# Antibody substitutions against small archaeal modifier protein 2

A loop glutamine stands out on small archaeal modifier protein 2 from Halobacteria, drawing contacts from both CDR-H1 and CDR-H2 of the antibody Fv examined here. All structures and outcomes below came from computation, and none was measured in an experiment.

Target sequence: MNVVVEVAGEDAREVTLPADATYDDLLEAVDRSKHEATALVDGQPVPADAPVDADAVTVLQLVKGG

Starting Fv: VH: QVQLQESGPGLVKPSETLSLTCTVSGGSISNRNQSWGWIRQPPGKGLEWIGSIYSSGRTVYNPSLKSRVTISVDTSKNQFSLKMNSMTAADTAVYYCARFDFEIDLDEGILRFTGIDYWGQGTLVTVSS VL: QSALTQPPSVSGAPGQRVAISCTGSSAIVGAGDGVHWYQQLPRTAPKLLIYGNSNRASGVPDRFSGSQSGTSASLVITGLQPEDEADYFCQSVEFSKMSAVFGTGTKVTVL

Co-folded model of the target and the binder:
């Protein structure tokens, strides 16, 4: 499957993923880990272990604390 | 100003299905910066997260309960609901609905969980023959 | 086993300082969204005190503070008041599953 991925602060790029890929696989494809980043679909975060079910995804940095 | 209120039966027979509804007022359940969750507490015990739902209809569940839990949302009524199958005495607890709040900054490219900031008053569900 | 572990109870006299630890794995405490703290007064719903390790929620007195180091977080109550007698829970999110995890809970007794 082809997914348009926008990592915040970077140009959007198209990523080719297996049909059974998870959002963890998507994060890996853009050189991020599920421990430092999360995928947003329609403006809301999705679990890293969920199957990719969108053709456009935003990747944000996870921030802890103050 | 946001308020959450649980409703549903307080008594459930063993093997039956629990059905609870949470009504949200003073705020919209469709706000993209929140998710909506169910949390339970057996009498005298700790808190256990059951699962959460986003306005999109996406759900996440506690793995230990996932096989018997369904959470749904009705945006037209500003409500979300819990169904839990195959109830046993071990499921006797106070059930809370709650709002999970996030800070999403697209300009800085960050997401932060800012806590479970609004809770319902809780409803006791007793599983008894 | 992947629970956040808290001491079962702590106690102090009025005006004293008490501290509550919350210990978990690096995937829960050290990484991710941080640690959040809730106060539960008798027969009431929990109330958010601290979010993101150290940020006080609106209306929370500054005698409540939080911190995190390594795989451990801490809630500190200074100037302990009788109304602080309650159960306290830490909580974090495991982002790989977007799963909320609560601590085992700590009863604070005011002597």
């Amino acid at each position: 499957m082809n997914v348009v991925v926008e990592v915040a602060g970077e140009d959007a790029r198209e990523v080719t993923l297996p049909a059974d890929a998870t959002y963890d696989d998507l994060l890996e494809a853009v050189d991020r880990s599920k421990h430092e980043a999360t995928a947003l679909v329609d403006g809301q975060p999705v679990p890293a272990d969920a199957p990719v079910d969108a053709d456009a995804v935003t990747v944000l940095q996870l921030v802890k604390g103050g | 100003q946001v308020q959450l209120q649980e409703s549903g039966p307080g008594l459930v027979k063993p093997s039956e299905t629990l059905s609870l509804t949470c009504t949200v007022s003073g705020g919209s359940i469709s706000n993209r910066n929140q998710s909506w969750g169910w949390i339970r507490q057996p009498p005298g015990k700790g808190l256990e997260w059951i699962g959460s739902i986003y306005s999109s209809g996406r759900t996440v569940y506690n793995p230990s309960l996932k096989s018997r839990v369904t959470i749904s949302v009705d945006t037209s009524k500003n409500q979300f609901s819990l169904k839990m199958n195959s109830m046993t005495a071990a499921d006797t607890a106070v059930y809370y609905c709650a709002r999970f709040d996030f800070e999403i900054d697209l300009d800085e490219g960050i997401l932060r969980f800012t806590g479970i900031d609004y809770w319902g008053q809780g409803t006791l569900v007793t599983v008894s023959s | 086993q992947s629970a956040l572990t808290q001491p079962p109870s702590v106690s102090g006299a009025p005006g004293q300082r008490v501290a509550i630890s919350c210990t978990g794995s690096s995937a829960i405490v050290g990484a991710g969204d941080g640690v959040h703290w809730y106060q539960q007064l008798p027969r009431t719903a929990p109330k958010l005190l601290i979010y993101g390790n150290s940020n006080r929620a609106s209306g929370v007195p500054d005698r409540f503070s939080g911190s995190q180091s390594g795989t451990s977080a801490s809630l500190v109550i200074t100037g302990l008041q009788p109304e602080d007698e309650a159960d306290y829970f830490c909580q974090s999110v495991e982002f790989s599953k977007m799963s909320a995890v609560f601590g085992t809970g700590t009863k604070v007794t005011v002597l």

HC and LC mark the antibody's heavy and light chains, each numbered sequentially, and residues without either label belong to the target. That glutamine, Gln44, lay in a loop running through Pro45 and Pro47, while CDR-H3 paired backbone to backbone with Gln61 and Val63 near the C-terminus. Each round was compared with the template, the best design up to that point.

## The C-terminal strand and its flanks

Round 1 combined HC G109V with LC S54G, and predicted binding was reduced. HC Gly109 had hydrogen-bonded through its backbone to Gln61. Valine leaned against Ala8 instead, and HC Leu111 also lost its bond to Gln61, suggesting that the branched side chain disturbed the pairing. LC Ser54 had only grazed Gly66.

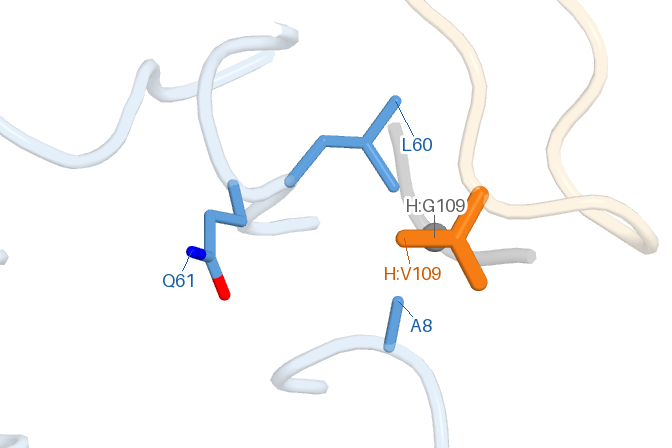
HC G109V near Ala8, Leu60 and Gln61, with the old side chain gray, the new one orange and target residues blue. Each close-up shows one of several predicted models, with close polar atoms joined by dashes; a bond that most other predictions lack is treated as absent in the text.

Round 2, HC L111I with LC F95W, brought a predicted gain and became the template. HC Ile111 kept leucine's backbone bonds and its contacts with Thr38, Pro45 and Leu60, and added Leu62. The larger ring of LC Trp95 reached Thr38 as well as Leu62. Together they probably covered this largely nonpolar patch more fully.

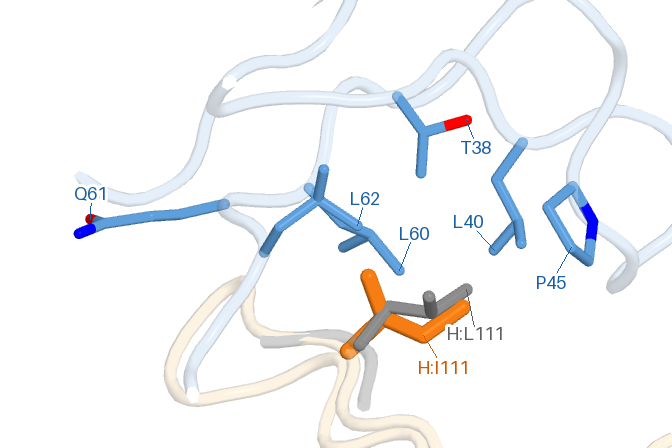
HC L111I among Thr38, Leu40, Pro45, Leu60, Gln61 and Leu62.

HC R112N and LC S96G, in round 3, were expected to reduce affinity. HC Arg112 in CDR-H3 had rested along Val63 and Gly65, which the shorter asparagine hardly reached. In CDR-L3, LC Gly96 kept the backbone bond to Ala48 but lacked serine's contact with Lys34.

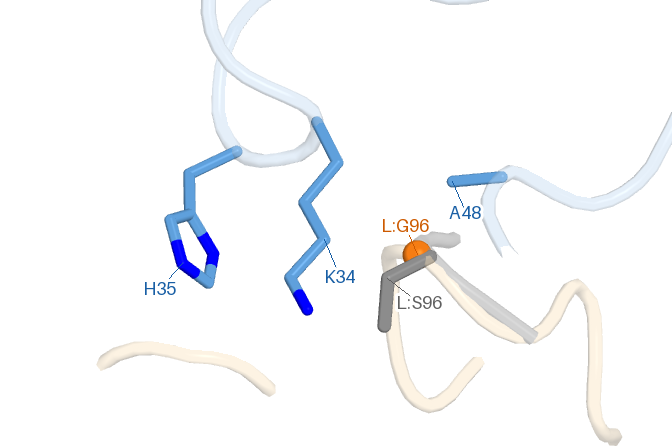
LC S96G near Lys34, His35 and Ala48.

## The Gln44 loop and nearby leucines

Round 4 paired HC R32T with LC G30W and left predicted binding essentially unchanged, so the template stayed. Threonine gave up arginine's hydrogen bond to the Asp42 backbone but lay against Gln44. In CDR-L1, tryptophan lost glycine's backbone bond to Lys64 and found no stable partner. Either those bonds mattered little or other changes offset them.

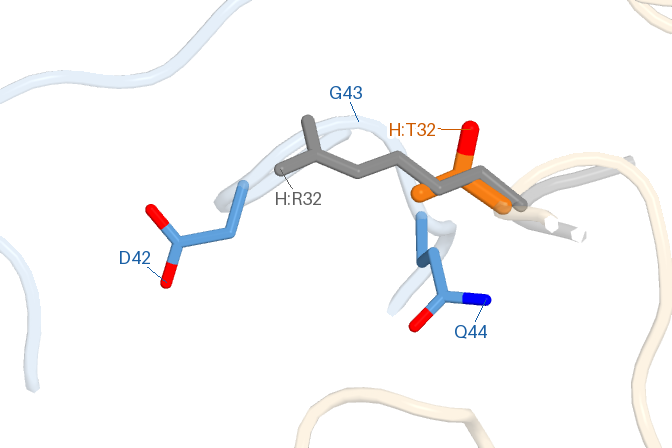
HC R32T beside Asp42, Gly43 and Gln44.

Predicted binding also held level in round 5, with HC L106I and HC E108Q, and neither was kept. In CDR-H3, isoleucine settled against Leu40, which leucine had only brushed. Glutamine, like glutamate, scarcely met Ala8, so this charge seemed unimportant.

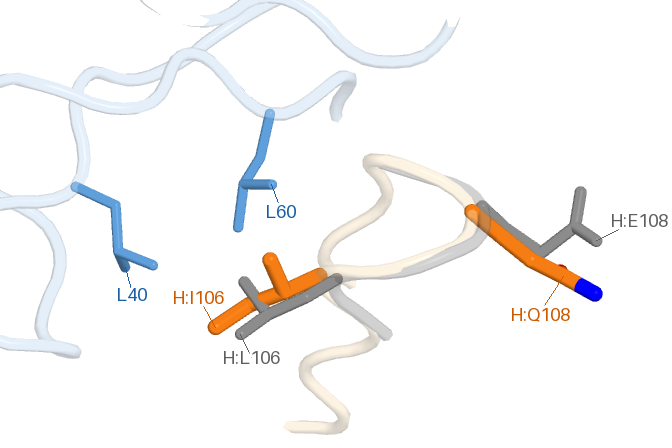
HC L106I and HC E108Q, with Leu40 and Leu60.

Round 6 introduced HC Y54Q and HC R58H into CDR-H2, for a predicted loss. Glutamine traded tyrosine's packing on Pro45 for a hydrogen bond to its backbone. Histidine touched Pro47 but gave up arginine's Val46 contact and Asp53 salt bridge, plausibly because it is shorter and mostly uncharged.

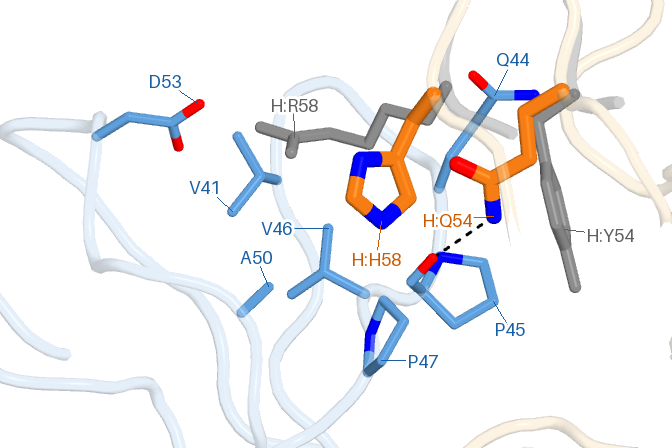
HC R58H and HC Y54Q around Gln44, Pro45, Val46, Pro47 and Asp53.

With HC I110V and LC M98S in round 7, predicted binding was reduced. Valine met Val63 just as isoleucine had. LC Met98 in CDR-L3 had stretched across Pro45, Val46 and Pro47, whereas serine reached only Pro47, making lost nonpolar coverage the likelier cause.

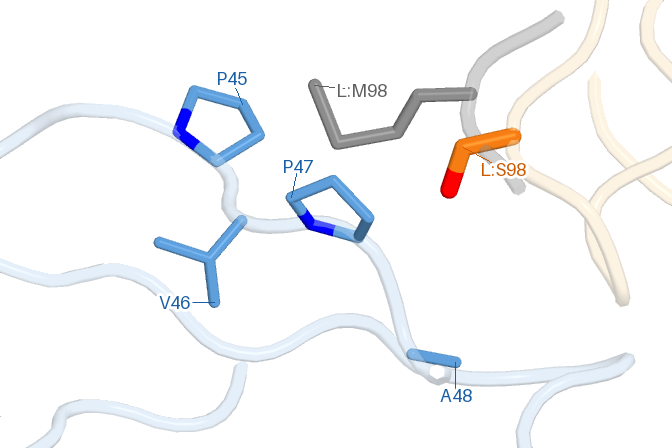
LC M98S beside Pro45, Val46, Pro47 and Ala48.

## CDR-H3 along Leu40, Leu60 and Gln61

Round 8, HC R58N with HC G109I, produced a large predicted loss. The complex could not be modelled reliably, so the new contacts were unknown. Asparagine could not replace the Asp53 salt bridge, and isoleucine may have crowded the backbone pairing at Gln61.

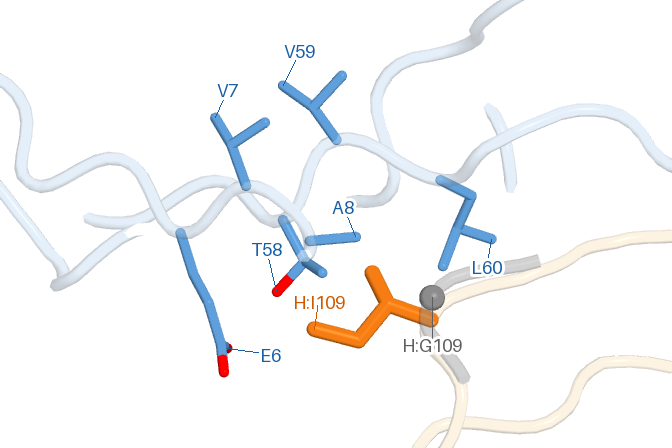
HC G109I near Val7, Ala8, Val59 and Leu60.

HC I104R and HC E108Y, in round 9, were expected to reduce affinity sharply. Here too, the binding arrangement was uncertain. HC Ile104 had leaned on Leu40, a poor partner for a charged arginine, although the bulk of HC Tyr108 could also have been responsible.

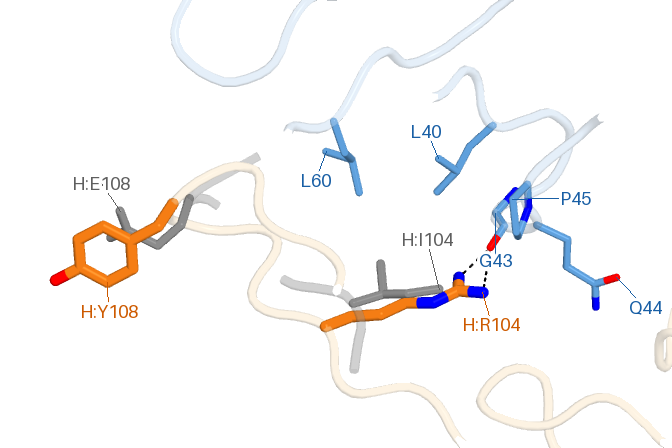
HC I104R and HC E108Y, with Leu40, Gln44, Pro45 and Leu60.

Round 10 brought in HC L106Y and HC I110Y. Predicted binding was improved, and both entered the template. HC Tyr106 lay against Thr58 and Leu60, where leucine had made only glancing contact with the strand, and HC Tyr110 kept the Val63 contact. Broad rings probably suited this surface, though their separate contributions were unknown.

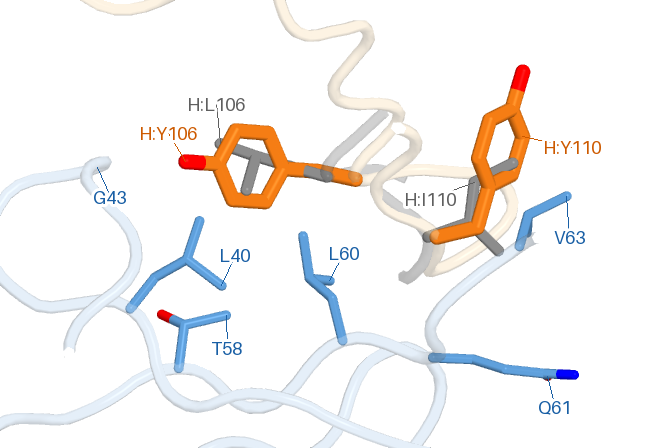
HC L106Y and HC I110Y along Thr58, Leu60, Gln61 and Val63.

A predicted loss followed HC I111A and LC S96N in round 11. Alanine preserved the backbone bonds and the Leu60 contact but no longer reached Pro45 or Leu62, and LC Trp95 lost Thr38 and Pro45. LC Asn96 gained a hydrogen bond to Lys34 and contact with Asp49, which apparently could not offset the thinner packing.

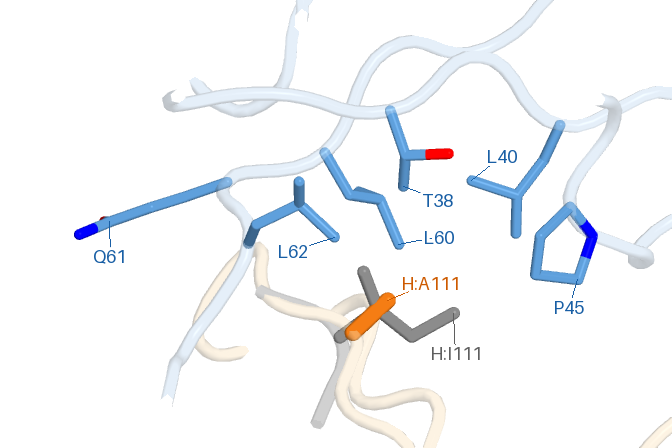
HC I111A among Thr38, Pro45, Leu60, Gln61 and Leu62.

Round 12 tried HC G109K with HC I111V, and predicted binding was reduced. Lysine kept the Gln61 backbone bond while touching Ala8 and Gly9. Valine held Leu60 but exchanged Pro45 and Leu62 for Thr38 and Leu40. As with alanine, the smaller side chain may have fitted the patch less well.

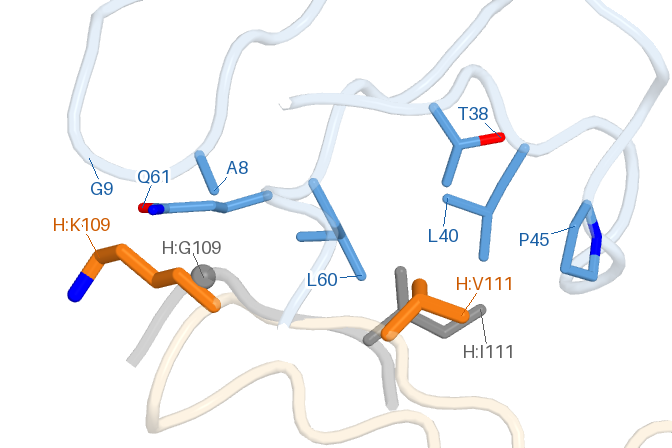
HC I111V and HC G109K near Ala8, Gly9, Thr38, Leu40, Leu60 and Gln61.

## Asp42 and the glycine tail

HC R32K and LC D33N, in round 13, were expected to enhance affinity and were carried forward. In the preceding template, HC Arg32 had only skimmed the Gln44 loop, whereas lysine donated a hydrogen bond to the Asp42 backbone. The CDR-L1 change merely moved a faint contact from Lys64 to Gly66. The lysine bond was a possible explanation, though other hydrogen bonds were lost and neither substitution was tested alone.

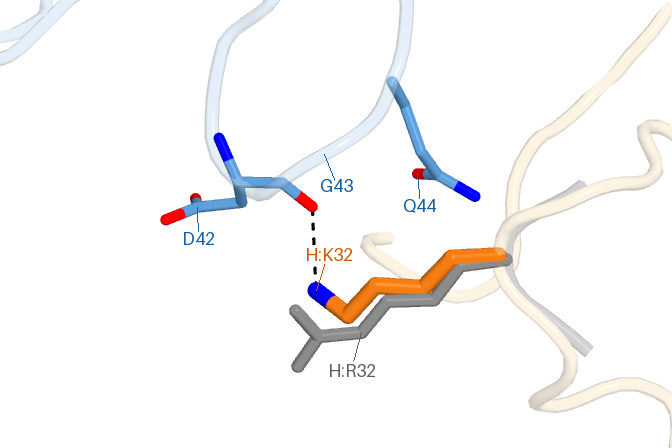
HC R32K beside Asp42, Gly43 and Gln44.

Round 14, HC D107E with HC F113D, gave a predicted loss. HC position 107 had no lasting target contact in either form, and HC Phe113 had only brushed Gly65 and Gly66 before aspartate lost even that. These contacts did not explain the result, though replacing a ring with a charge may have unsettled CDR-H3.

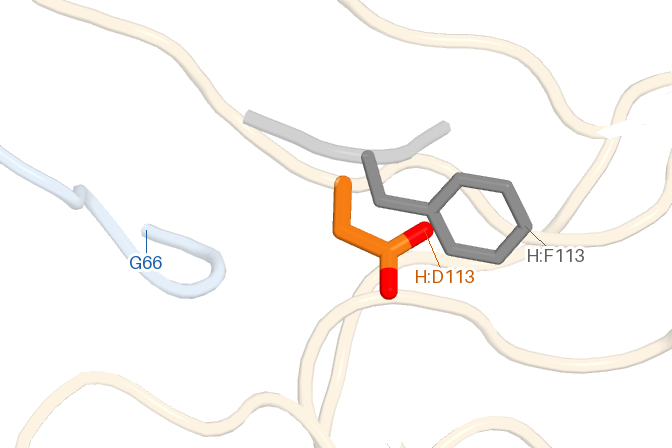
HC F113D near Gly66.

## CDR-L3 and the Thr38–Val63 surface

Predicted binding was reduced by LC G34L with LC W95Y in round 15. Leucine lost glycine's faint contact with the target's tail. Tyrosine kept Leu62 and gained a backbone bond to Ala48, but no longer covered Thr38 and Pro45 as tryptophan had.

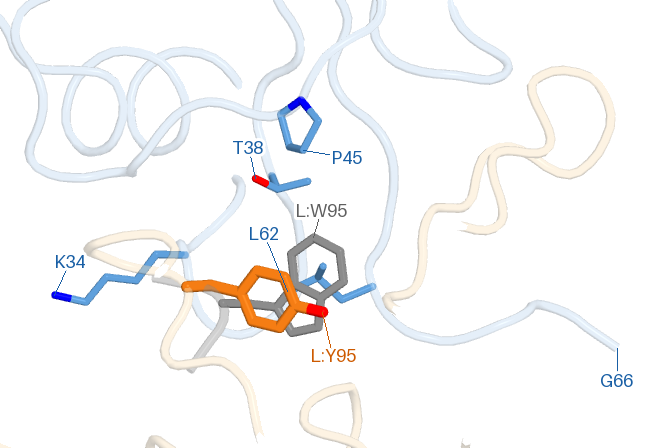
LC W95Y among Lys34, Thr38, Pro45 and Leu62.

Round 16 paired HC S56G with LC W95Y, also for a predicted loss. Glycine removed the CDR-H2 serine's hydrogen bond to Gln44, and tyrosine again missed Thr38 and Pro45. The same gap in both rounds suggested that this position needed the larger ring.

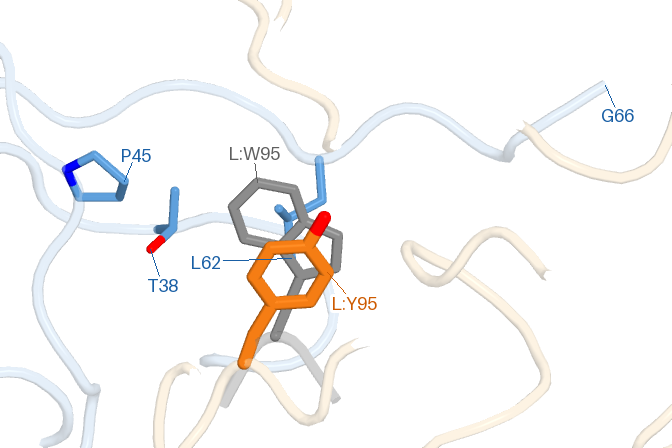
LC W95Y with Thr38, Pro45 and Leu62.

In round 17, HC Y110L and LC K97Y led to a large predicted loss. Leucine retained Val63 and added Gln61, while LC Tyr97 met Asp49, where lysine had merely grazed Pro47. LC Trp95 lost Pro45, but the contacts did not account for so steep a drop.

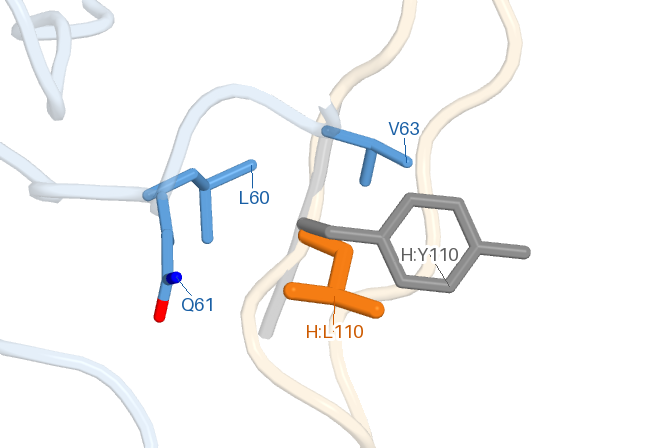
HC Y110L beside Leu60, Gln61 and Val63.

## What the target wants from a binder

The round 13 design was the best overall, carrying HC R32K, L106Y, I110Y and L111I with LC D33N and F95W. Its interface was modelled with confidence, and its predicted binding was greatly improved over the start.

Final Fv: VH: QVQLQESGPGLVKPSETLSLTCTVSGGSISNKNQSWGWIRQPPGKGLEWIGSIYSSGRTVYNPSLKSRVTISVDTSKNQFSLKMNSMTAADTAVYYCARFDFEIDYDEGYIRFTGIDYWGQGTLVTVSS VL: QSALTQPPSVSGAPGQRVAISCTGSSAIVGAGNGVHWYQQLPRTAPKLLIYGNSNRASGVPDRFSGSQSGTSASLVITGLQPEDEADYFCQSVEWSKMSAVFGTGTKVTVL

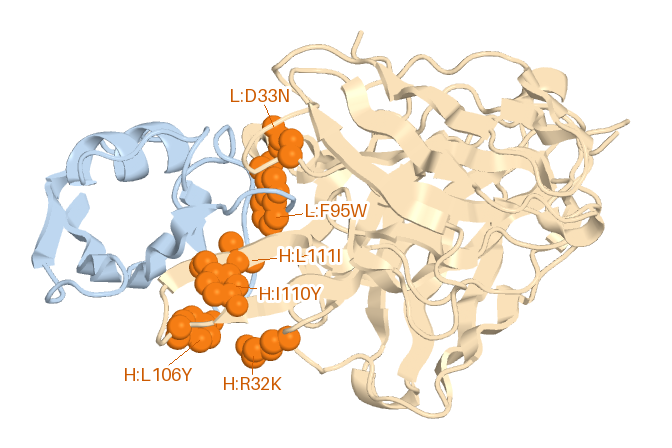
The final complex, with the target pale blue, the binder pale orange and side chains that differ from the start as orange spheres.

The predictions favored backbone pairing with Gln61 through HC Gly109 and HC Ile111, surrounded by generous nonpolar packing. HC Ile111 and LC Trp95 covered the patch around Thr38, Pro45, Leu60 and Leu62. HC Ile104 met Leu40, HC Tyr106 and HC Tyr110 lay along Thr58 to Val63, and HC Tyr54 and LC Met98 covered the loop's prolines. At the polar rim, they favored hydrogen-bond donors, HC Lys32 for the Asp42 backbone and HC Ser56 for Gln44, and the long, positive HC Arg58 for Asp53.

They argued against adding a side chain at HC Gly109, shrinking HC Ile111, HC Arg112, LC Trp95 or LC Met98, removing the Asp53 salt bridge, or placing a charge against Leu40. Because substitutions came in pairs, these preferences remained inferences, best supported where different pairings agreed.